The starting design was a 72-residue minibinder that set its first helix and fourth strand against a META domain-containing protein from Pseudozobellia sp. WGM2. All structures and binding outcomes here were computed, and none was measured.

Target sequence: MKHLKWLLLSGMLLMLSCNSDDSTTDEETDNKLIGTWELLRHENIDGGSANESPAGESPITITFSPDNNYTGSTQNNEFDGEFENDEQSIILTKFVTTAVSETEWGTTFYNALGESTQENNLNIVLQYAISSDSLFLKYNETRRMLLIQK

Starting binder sequence: MITFNEAIELAAELVRDGEKGYEDEDGTIYLLEVEDDDDDDYIDATLTVLEADDDDDYEPIGPYQFRIKKEQ

In silico complex, binder last:
Amino acid sequence: MKHLKWLLLSGMLLMLSCNSDDSTTDEETDNKLIGTWELLRHENIDGGSANESPAGESPITITFSPDNNYTGSTQNNEFDGEFENDEQSIILTKFVTTAVSETEWGTTFYNALGESTQENNLNIVLQYAISSDSLFLKYNETRRMLLIQK
Amino acid sequence: MITFNEAIELAAELVRDGEKGYEDEDGTIYLLEVEDDDDDDYIDATLTVLEADDDDDYEPIGPYQFRIKKEQ
């Protein structure tokens, strides 16, 4: 009698929590922005011109975390803040940085962020696309950054 | 108007020197508000840009908000 009721309660599939774990995993897989990315080059969207990362300099990286925080570094600086993204755009908010003079490579990176910065609220708005291990960040009408997943 | 990278450098310099503002050759005013909690590793800084219009009114842009790590 009691066992039959407990079997039905167990049969309520409250153990579907295991299946929900799989569903949660699928949702995290759908946000491919999460992870660490290294800047390889600045390039024209239509091809041709490119500026490659220099061999003798520490890589520029950005890490996007599931808690909606980002962190990153250049050779000379560290930065962090909060982000939101949808399928097409990343919004970086609450940007905080150390203030050390940059290399040419680091200056080019900060200038790219600056080209995407809204004057009224300081949000950095980047159009993005992910293809395999590549992250493309468009920062003006003609130029984008290419980053590779680490 | 200064670039984002120049704004960071200006703010860091103003914090280091204890200055509250800067006026450029075009009459644009950059105002820095600083909150320095001795118990914090960061100085909180807000940079407001004031551009003069034709009527001698100032139009605020921003504010730019950032944190400067102490002991740089």
């Amino acid at each position: 009698m009691k066992h039959l009721k407990w079997l039905l309660l167990s049969g309520m599939l409250l153990m579907l929590s295991c299946n929900s774990d799989d569903s949660t995993t699928d949702e995290e897989t759908d946000n491919k922005l999460i992870g660490t990315w290294e800047l390889l080059r600045h390039e024209n969207i239509d091809g041709g011109s490119a500026n490659e990362s220099p061999a003798g300099e520490s890589p520029i990286t950005i890490t996007f975390s599931p808690d909606n925080n980002y962190t990153g570094s250049t050779q000379n600086n560290e930065f962090d803040g909060e982000f939101e993204n949808d399928e097409q755009s990343i919004i970086l908010t609450k940007f905080v940085t150390t203030a050390v003079s940059e290399t040419e490579w680091g200056t080019t990176f900060y200038n790219a962020l600056g080209e995407s910065t809204q004057e009224n609220n300081l949000n950095i708005v980047l159009q993005y696309a992910i293809s395999s291990d590549s992250l493309f960040l468009k920062y003006n009408e003609t130029r984008r950054m290419l980053l590779i997943q680490k | 108007m200064i670039t984002f990278n120049e704004a960071i450098e200006l703010a860091a310099e103003l914090v280091r020197d204890g200055e509250k503002g800067y006026e450029d050759e075009d009459g644009t005013i950059y105002l820095l508000e600083v909150e320095d909690d001795d118990d914090d590793d960061y100085i909180d800084a807000t940079l407001t840009v004031l551009e003069a219009d034709d009527d001698d009114d100032y139009e605020p842009i921003g504010p730019y908000q950032f944190r400067i790590k102490k002991e740089q």

From the binder's helix, F4 rested against target F95 and G114, and I8 against target T97, A99 and Y110. From the strand, Y64 met target L122 and R67 met target V96, while M1, in the binder's opening loop, lay on target E119. Each candidate made two swaps in the incumbent, the best binder up to that point.

N5->Y + Y64->R was predicted to boost binding. The helix's asparagine had only grazed target Y110 and N111, whereas the longer tyrosine lay against target E102 and T107 and hydrogen-bonded to the E102 backbone. On the strand, arginine gave up the old tyrosine's packing and merely brushed target T117 and L122. The contacts suggested that position 5 supplied the gain, though neither swap was tested alone. Both were carried forward.

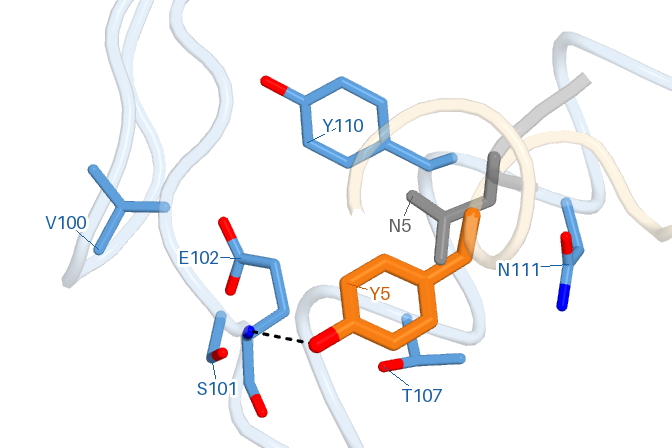
N5->Y, with the old side chain gray, the new one orange, and target residues including E102, T107 and Y110 blue. Only one of the repeated predictions is pictured each time, with dashes for its possible hydrogen bonds; some don't hold up in repeat predictions, and the text doesn't count them.

A large boost in binding was predicted for T3->S + K69->P. Serine in the opening loop hydrogen-bonded to target N111, which threonine had scarcely reached. On the fourth strand, a lysine with no lasting contact gave way to a proline whose nonpolar ring sat against target V100. Binder Q65 also gained packing on target V96 and a backbone hydrogen bond with target T97, suggesting better pairing between the two proteins' strands. This candidate became the incumbent.

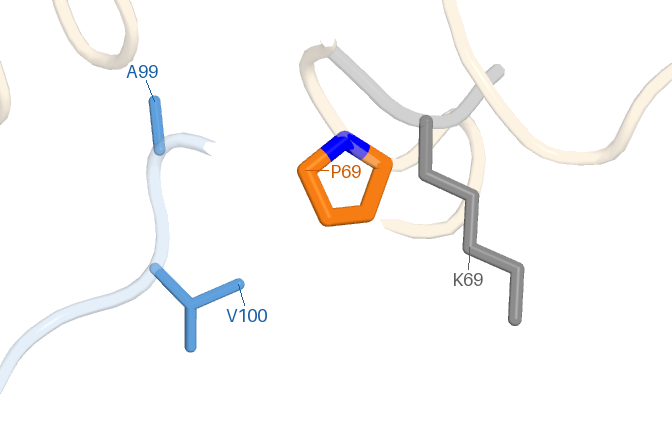
K69->P beside target A99 and V100.

F4->L + G62->S was predicted to diminish binding and was set aside. Leucine touched the same target residues as phenylalanine (F95, Y110, L113 and G114), and serine on the fourth strand added packing on target N121 and L122. However, binder S3 and Y5 lost their hydrogen bonds to target N111. The branched leucine may have seated the helix differently, although the serine could also have been responsible.

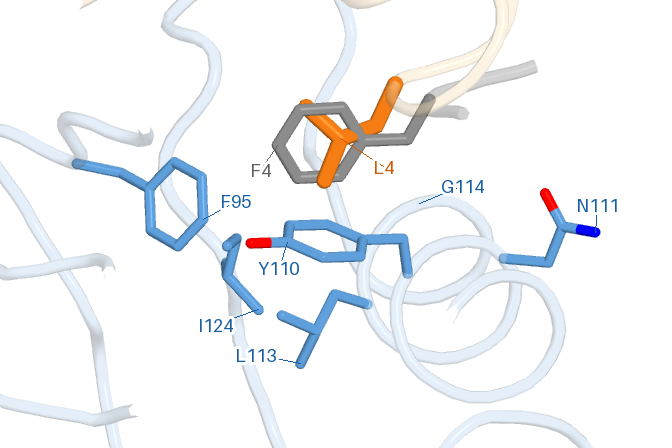
F4->L among target F95, Y110, L113 and G114.

With D44->A + P63->N came a large predicted boost in binding. Position 44, on the third strand, had no lasting target contact before or after, and position 63, on the fourth, only skimmed target L122 either way, so their own contacts did not explain the gain. Elsewhere, binder M1 and V49 gained packing on target L122 and binder R64 hydrogen-bonded to its backbone, while binder I61 stopped packing there and F4 left target L113. Removing proline's backbone constraint may have let the strand settle. Both swaps entered the incumbent.

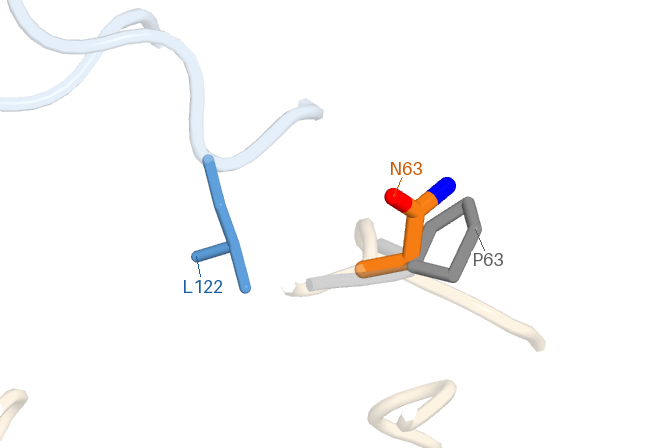
P63->N near target L122.

Y42->Q + R64->M was predicted to diminish binding sharply. The tyrosine on the third strand had leaned on target T98, which glutamine hardly touched. Methionine, lacking arginine's side-chain donors, lost the hydrogen bond to target L122 along with the packing there. Either loss could have mattered, and the incumbent stayed.

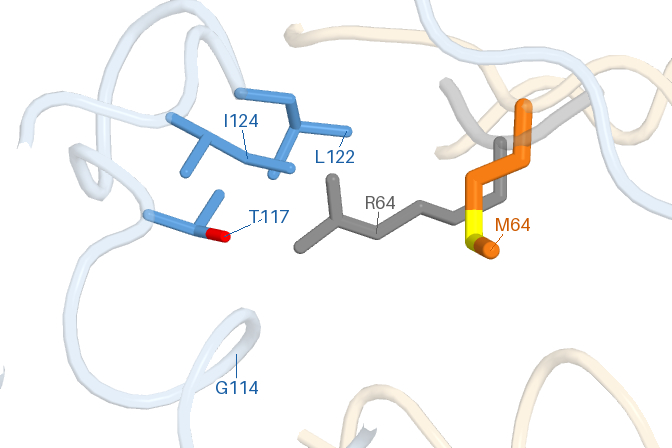
R64->M with target T117, L122 and I124.

I2->L + F4->M left predicted binding about level and was not adopted. Neither residue at loop position 2 engaged the target. Methionine kept phenylalanine's packing on target F95, Y110 and G114 and added target I124, though the backbone hydrogen bond to target N111 was absent. A flexible hydrophobic chain seemed able to stand in for the ring.

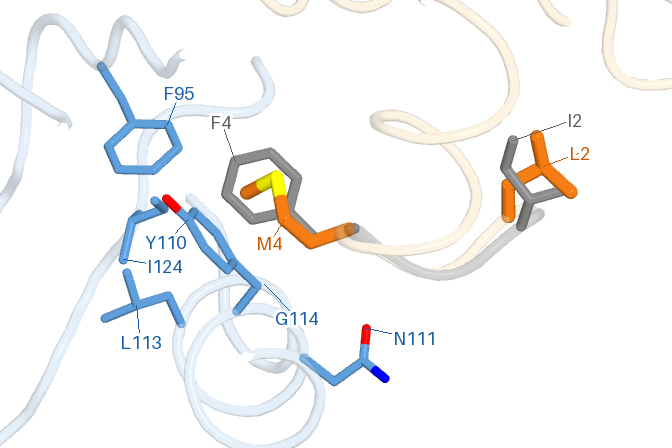
I2->L + F4->M, with target F95, Y110, G114 and I124.

For S3->N + Y42->F, the prediction was greatly diminished binding. Asparagine failed to reproduce serine's hydrogen bond to target N111, and binder F4 lost its backbone bond to the same residue. Phenylalanine still lay on target T98. The disturbed bonds offered the more visible explanation, but a role for tyrosine's hydroxyl could not be excluded.

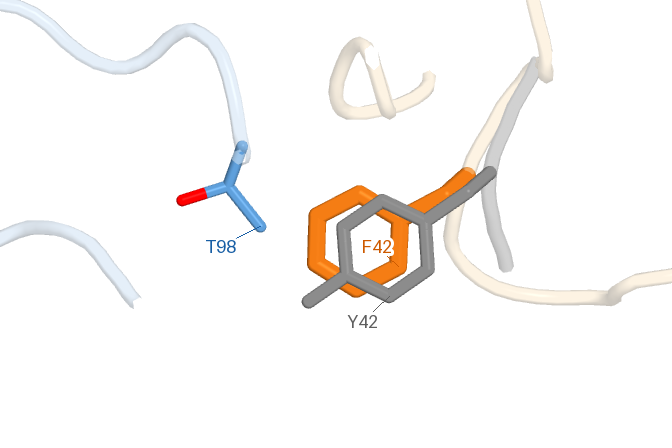
Y42->F beside target T98.

I2->L + Q65->E was predicted to diminish binding. Position 2 again made no lasting contact, and glutamate on the fourth strand preserved glutamine's packing on target V96 and backbone bond with target T97. The swap added a negative charge, but the contacts did not account for the decline.

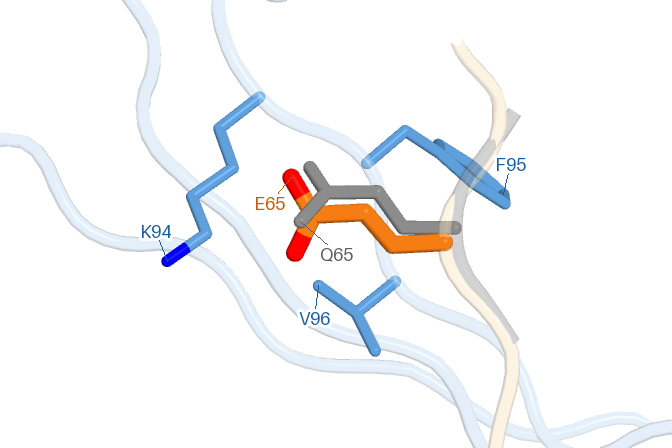
Q65->E near target K94, F95 and V96.

S3->T + Y5->N restored two starting residues and was predicted to diminish binding. This time threonine held the hydrogen bond to target N111. Asparagine packed against and bonded to target T107, but lost tyrosine's contacts with target S101 and E102, which suggested that reaching that target loop was valuable.

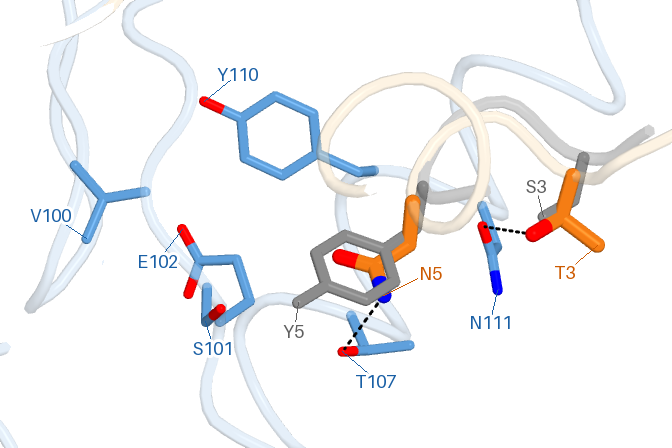
S3->T + Y5->N, with target S101, E102, T107 and N111.

Little change in binding was predicted for F4->M + Q65->E, so the incumbent was retained. Methionine covered phenylalanine's hydrophobic patch and extended to target L113 and I124, perhaps offsetting the missing backbone bond to target N111. Glutamate kept glutamine's contacts with target V96 and T97.

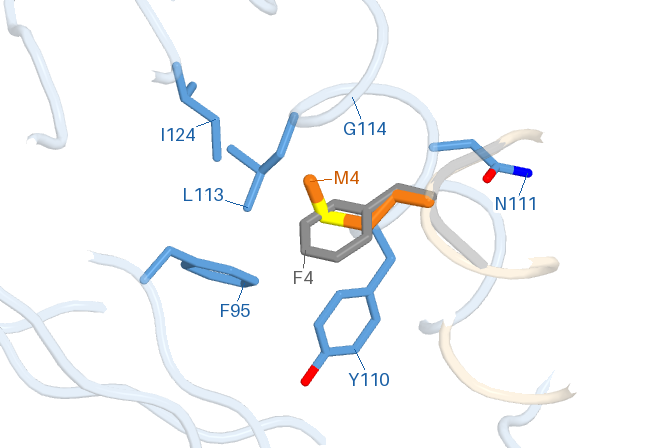
F4->M among target F95, Y110, L113 and I124.

P60->N + Q65->E made no appreciable difference to predicted binding and was not kept. Position 60, on the fourth strand, had no lasting target contact with either residue. Position 65 again paired with target T97 through backbone atoms, which may explain why glutamate was sometimes tolerated.

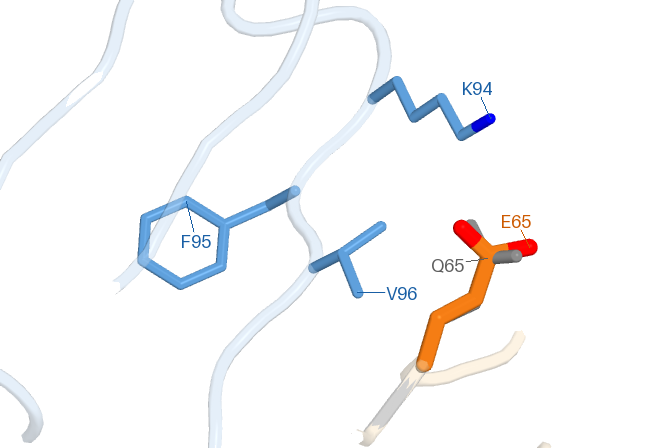
Q65->E alongside target K94, F95 and V96.

F4->I + F66->R was predicted to diminish binding severely. In the incumbent, F4 had occupied the patch around target F95 and Y110, and F66, on the fourth strand, had covered target T97 and A99. The candidate could not be placed reliably, leaving its contacts unknown. A beta-branched residue in the helix and a charge in place of a packed ring were both plausible liabilities.

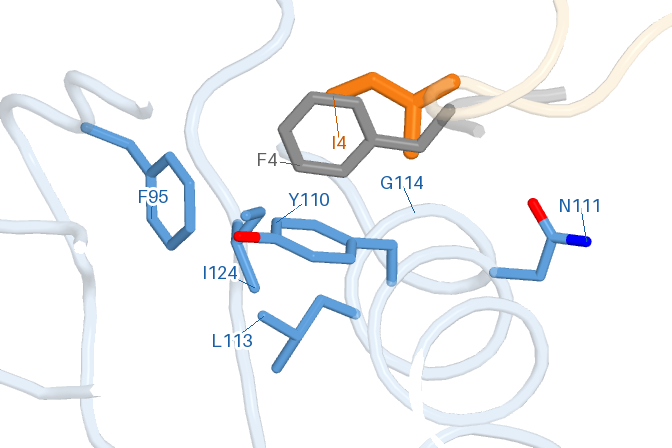
F4->I laid onto the incumbent's pose, with target F95, Y110 and G114.

Predicted binding was much diminished by Y5->L + R67->N. Arginine had formed a salt bridge with target D80, packed on target V96 and T98, and made backbone bonds with target T97 and A99. Asparagine kept only the T97 bond. Leucine touched target T107 and Y110 but had no hydroxyl to offer target E102. The binder shifted, plausibly because both helix and strand had lost anchors.

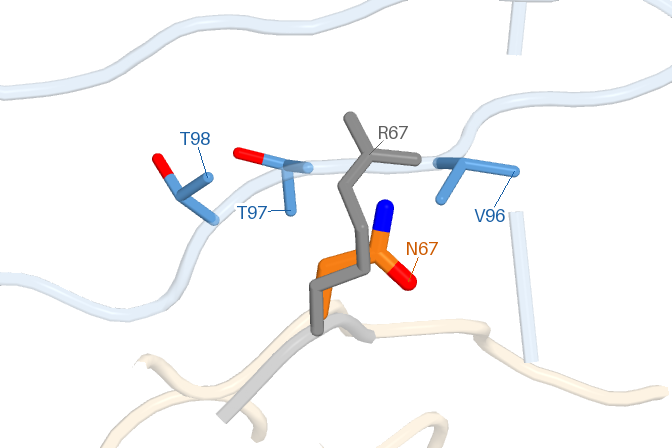
R67->N with target V96, T97 and T98, the old binder laid onto the new pose.

A12->V + Y42->L was predicted to diminish binding markedly. Valine in the helix grazed target A99 just as alanine had, while leucine lost tyrosine's contact with target T98. Binder S3 and F4 also lost their bonds to target N111, suggesting that the disturbance spread beyond the swapped sites.

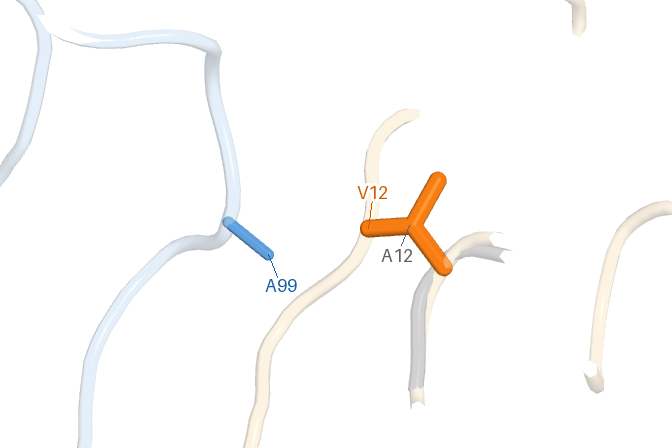
A12->V near target A99, the old binder laid onto the new pose.

G62->A + R67->Y greatly diminished predicted binding. Alanine, like glycine, only brushed target L122. Tyrosine retained arginine's backbone bonds and its packing on target V96, but lost target T98 and, being uncharged, the salt bridge with target D80. The binder moved and its Q65 unpaired from target T97, hinting that arginine had helped align the strand.

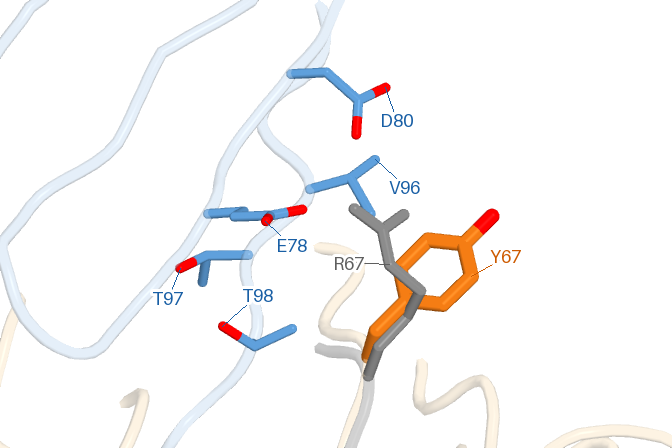
R67->Y with target D80, V96 and T98.

Y42->T + Q65->R was expected to diminish binding steeply. Arginine kept glutamine's contacts and added packing on target K94, though this brought like charges together. The short threonine did not reach target T98, and binder R67 lost that contact too, consistent with tyrosine having supported this part of the interface.

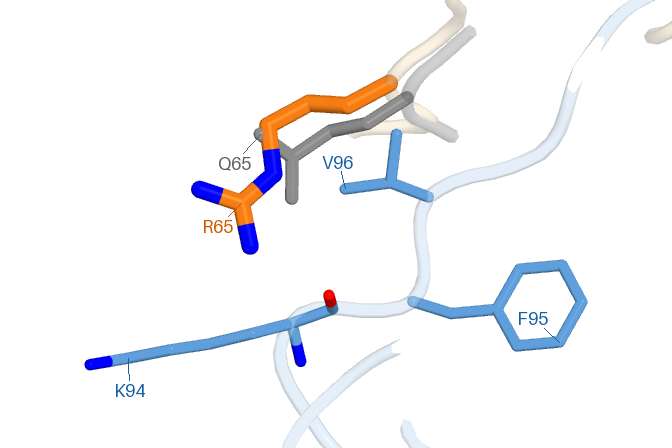
Q65->R beside target K94 and V96.

The candidate carrying S3->L + Y5->V was predicted to diminish binding substantially. Leucine traded serine's hydrogen bond to target N111 for packing on target G114, and valine kept only target T107 among tyrosine's partners. Added hydrophobic contact apparently could not replace the polar bonds at the start of the helix.

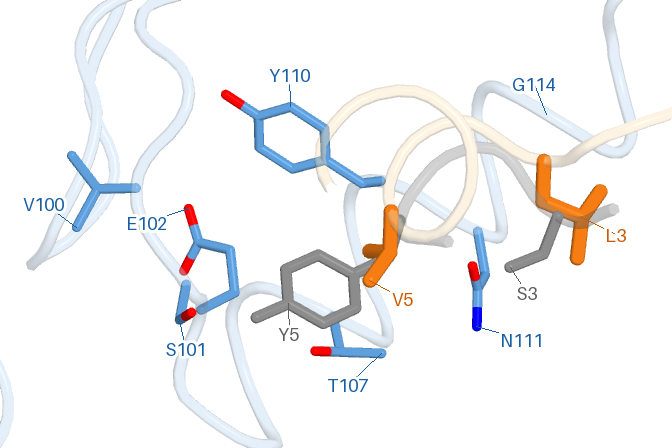
S3->L + Y5->V, with target E102, T107, N111 and G114.

With A12->V + R67->G, predicted binding was heavily diminished. Valine now packed on target A99, which alanine had only grazed. Glycine made backbone bonds with target F95 and T97 in a displaced pose, but lost arginine's salt bridge and packing. Backbone pairing alone appeared insufficient here.

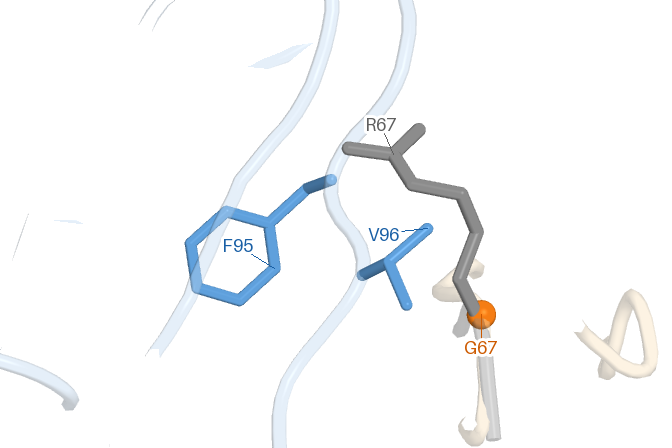
R67->G near target F95 and V96, the old binder laid onto the new pose.

The best design overall was the fourth candidate, which carried T3->S + N5->Y + D44->A + P63->N + Y64->R + K69->P. Together these swaps were predicted to boost binding greatly over the start, with a confidently modelled interface.

Final binder sequence: MISFYEAIELAAELVRDGEKGYEDEDGTIYLLEVEDDDDDDYIAATLTVLEADDDDDYEPIGNRQFRIPKEQ

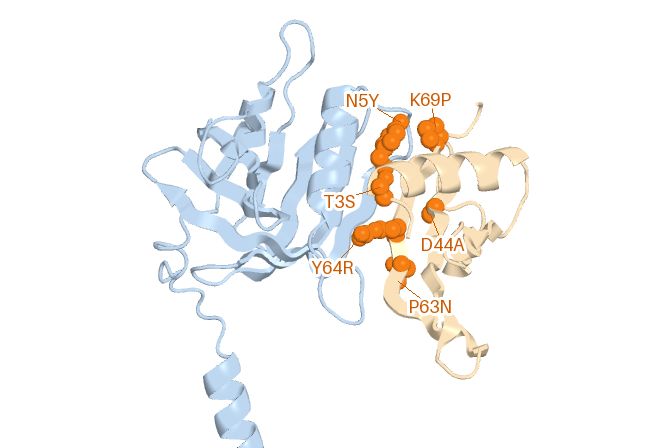
The final complex, with the target pale blue, the binder pale orange and side chains that differ from the start as orange spheres.

The predictions favored a binder that gripped this target with both helix and strand. Around the start of the helix, they favored a small hydroxyl-bearing residue at position 3 for target N111, phenylalanine or methionine at 4 for the patch around target F95 and Y110, and tyrosine at 5 to reach target E102, with the unvaried I8 packing alongside. On the strand, they favored backbone pairing through positions 65 and 67, arginine at 67 for target D80, and arginine at 64 for the backbone of target L122. The preferred design also set binder F66 on target T97 and A99, P69 on target V100 and Y42 on target T98, with A44 and N63, as a pair, apparently helping indirectly.

Because swaps came in pairs, these individual preferences remained inferences. Still, the predictions disfavored every candidate that replaced binder Y42 or R67, or removed S3 or Y5 once installed, even when new packing appeared elsewhere.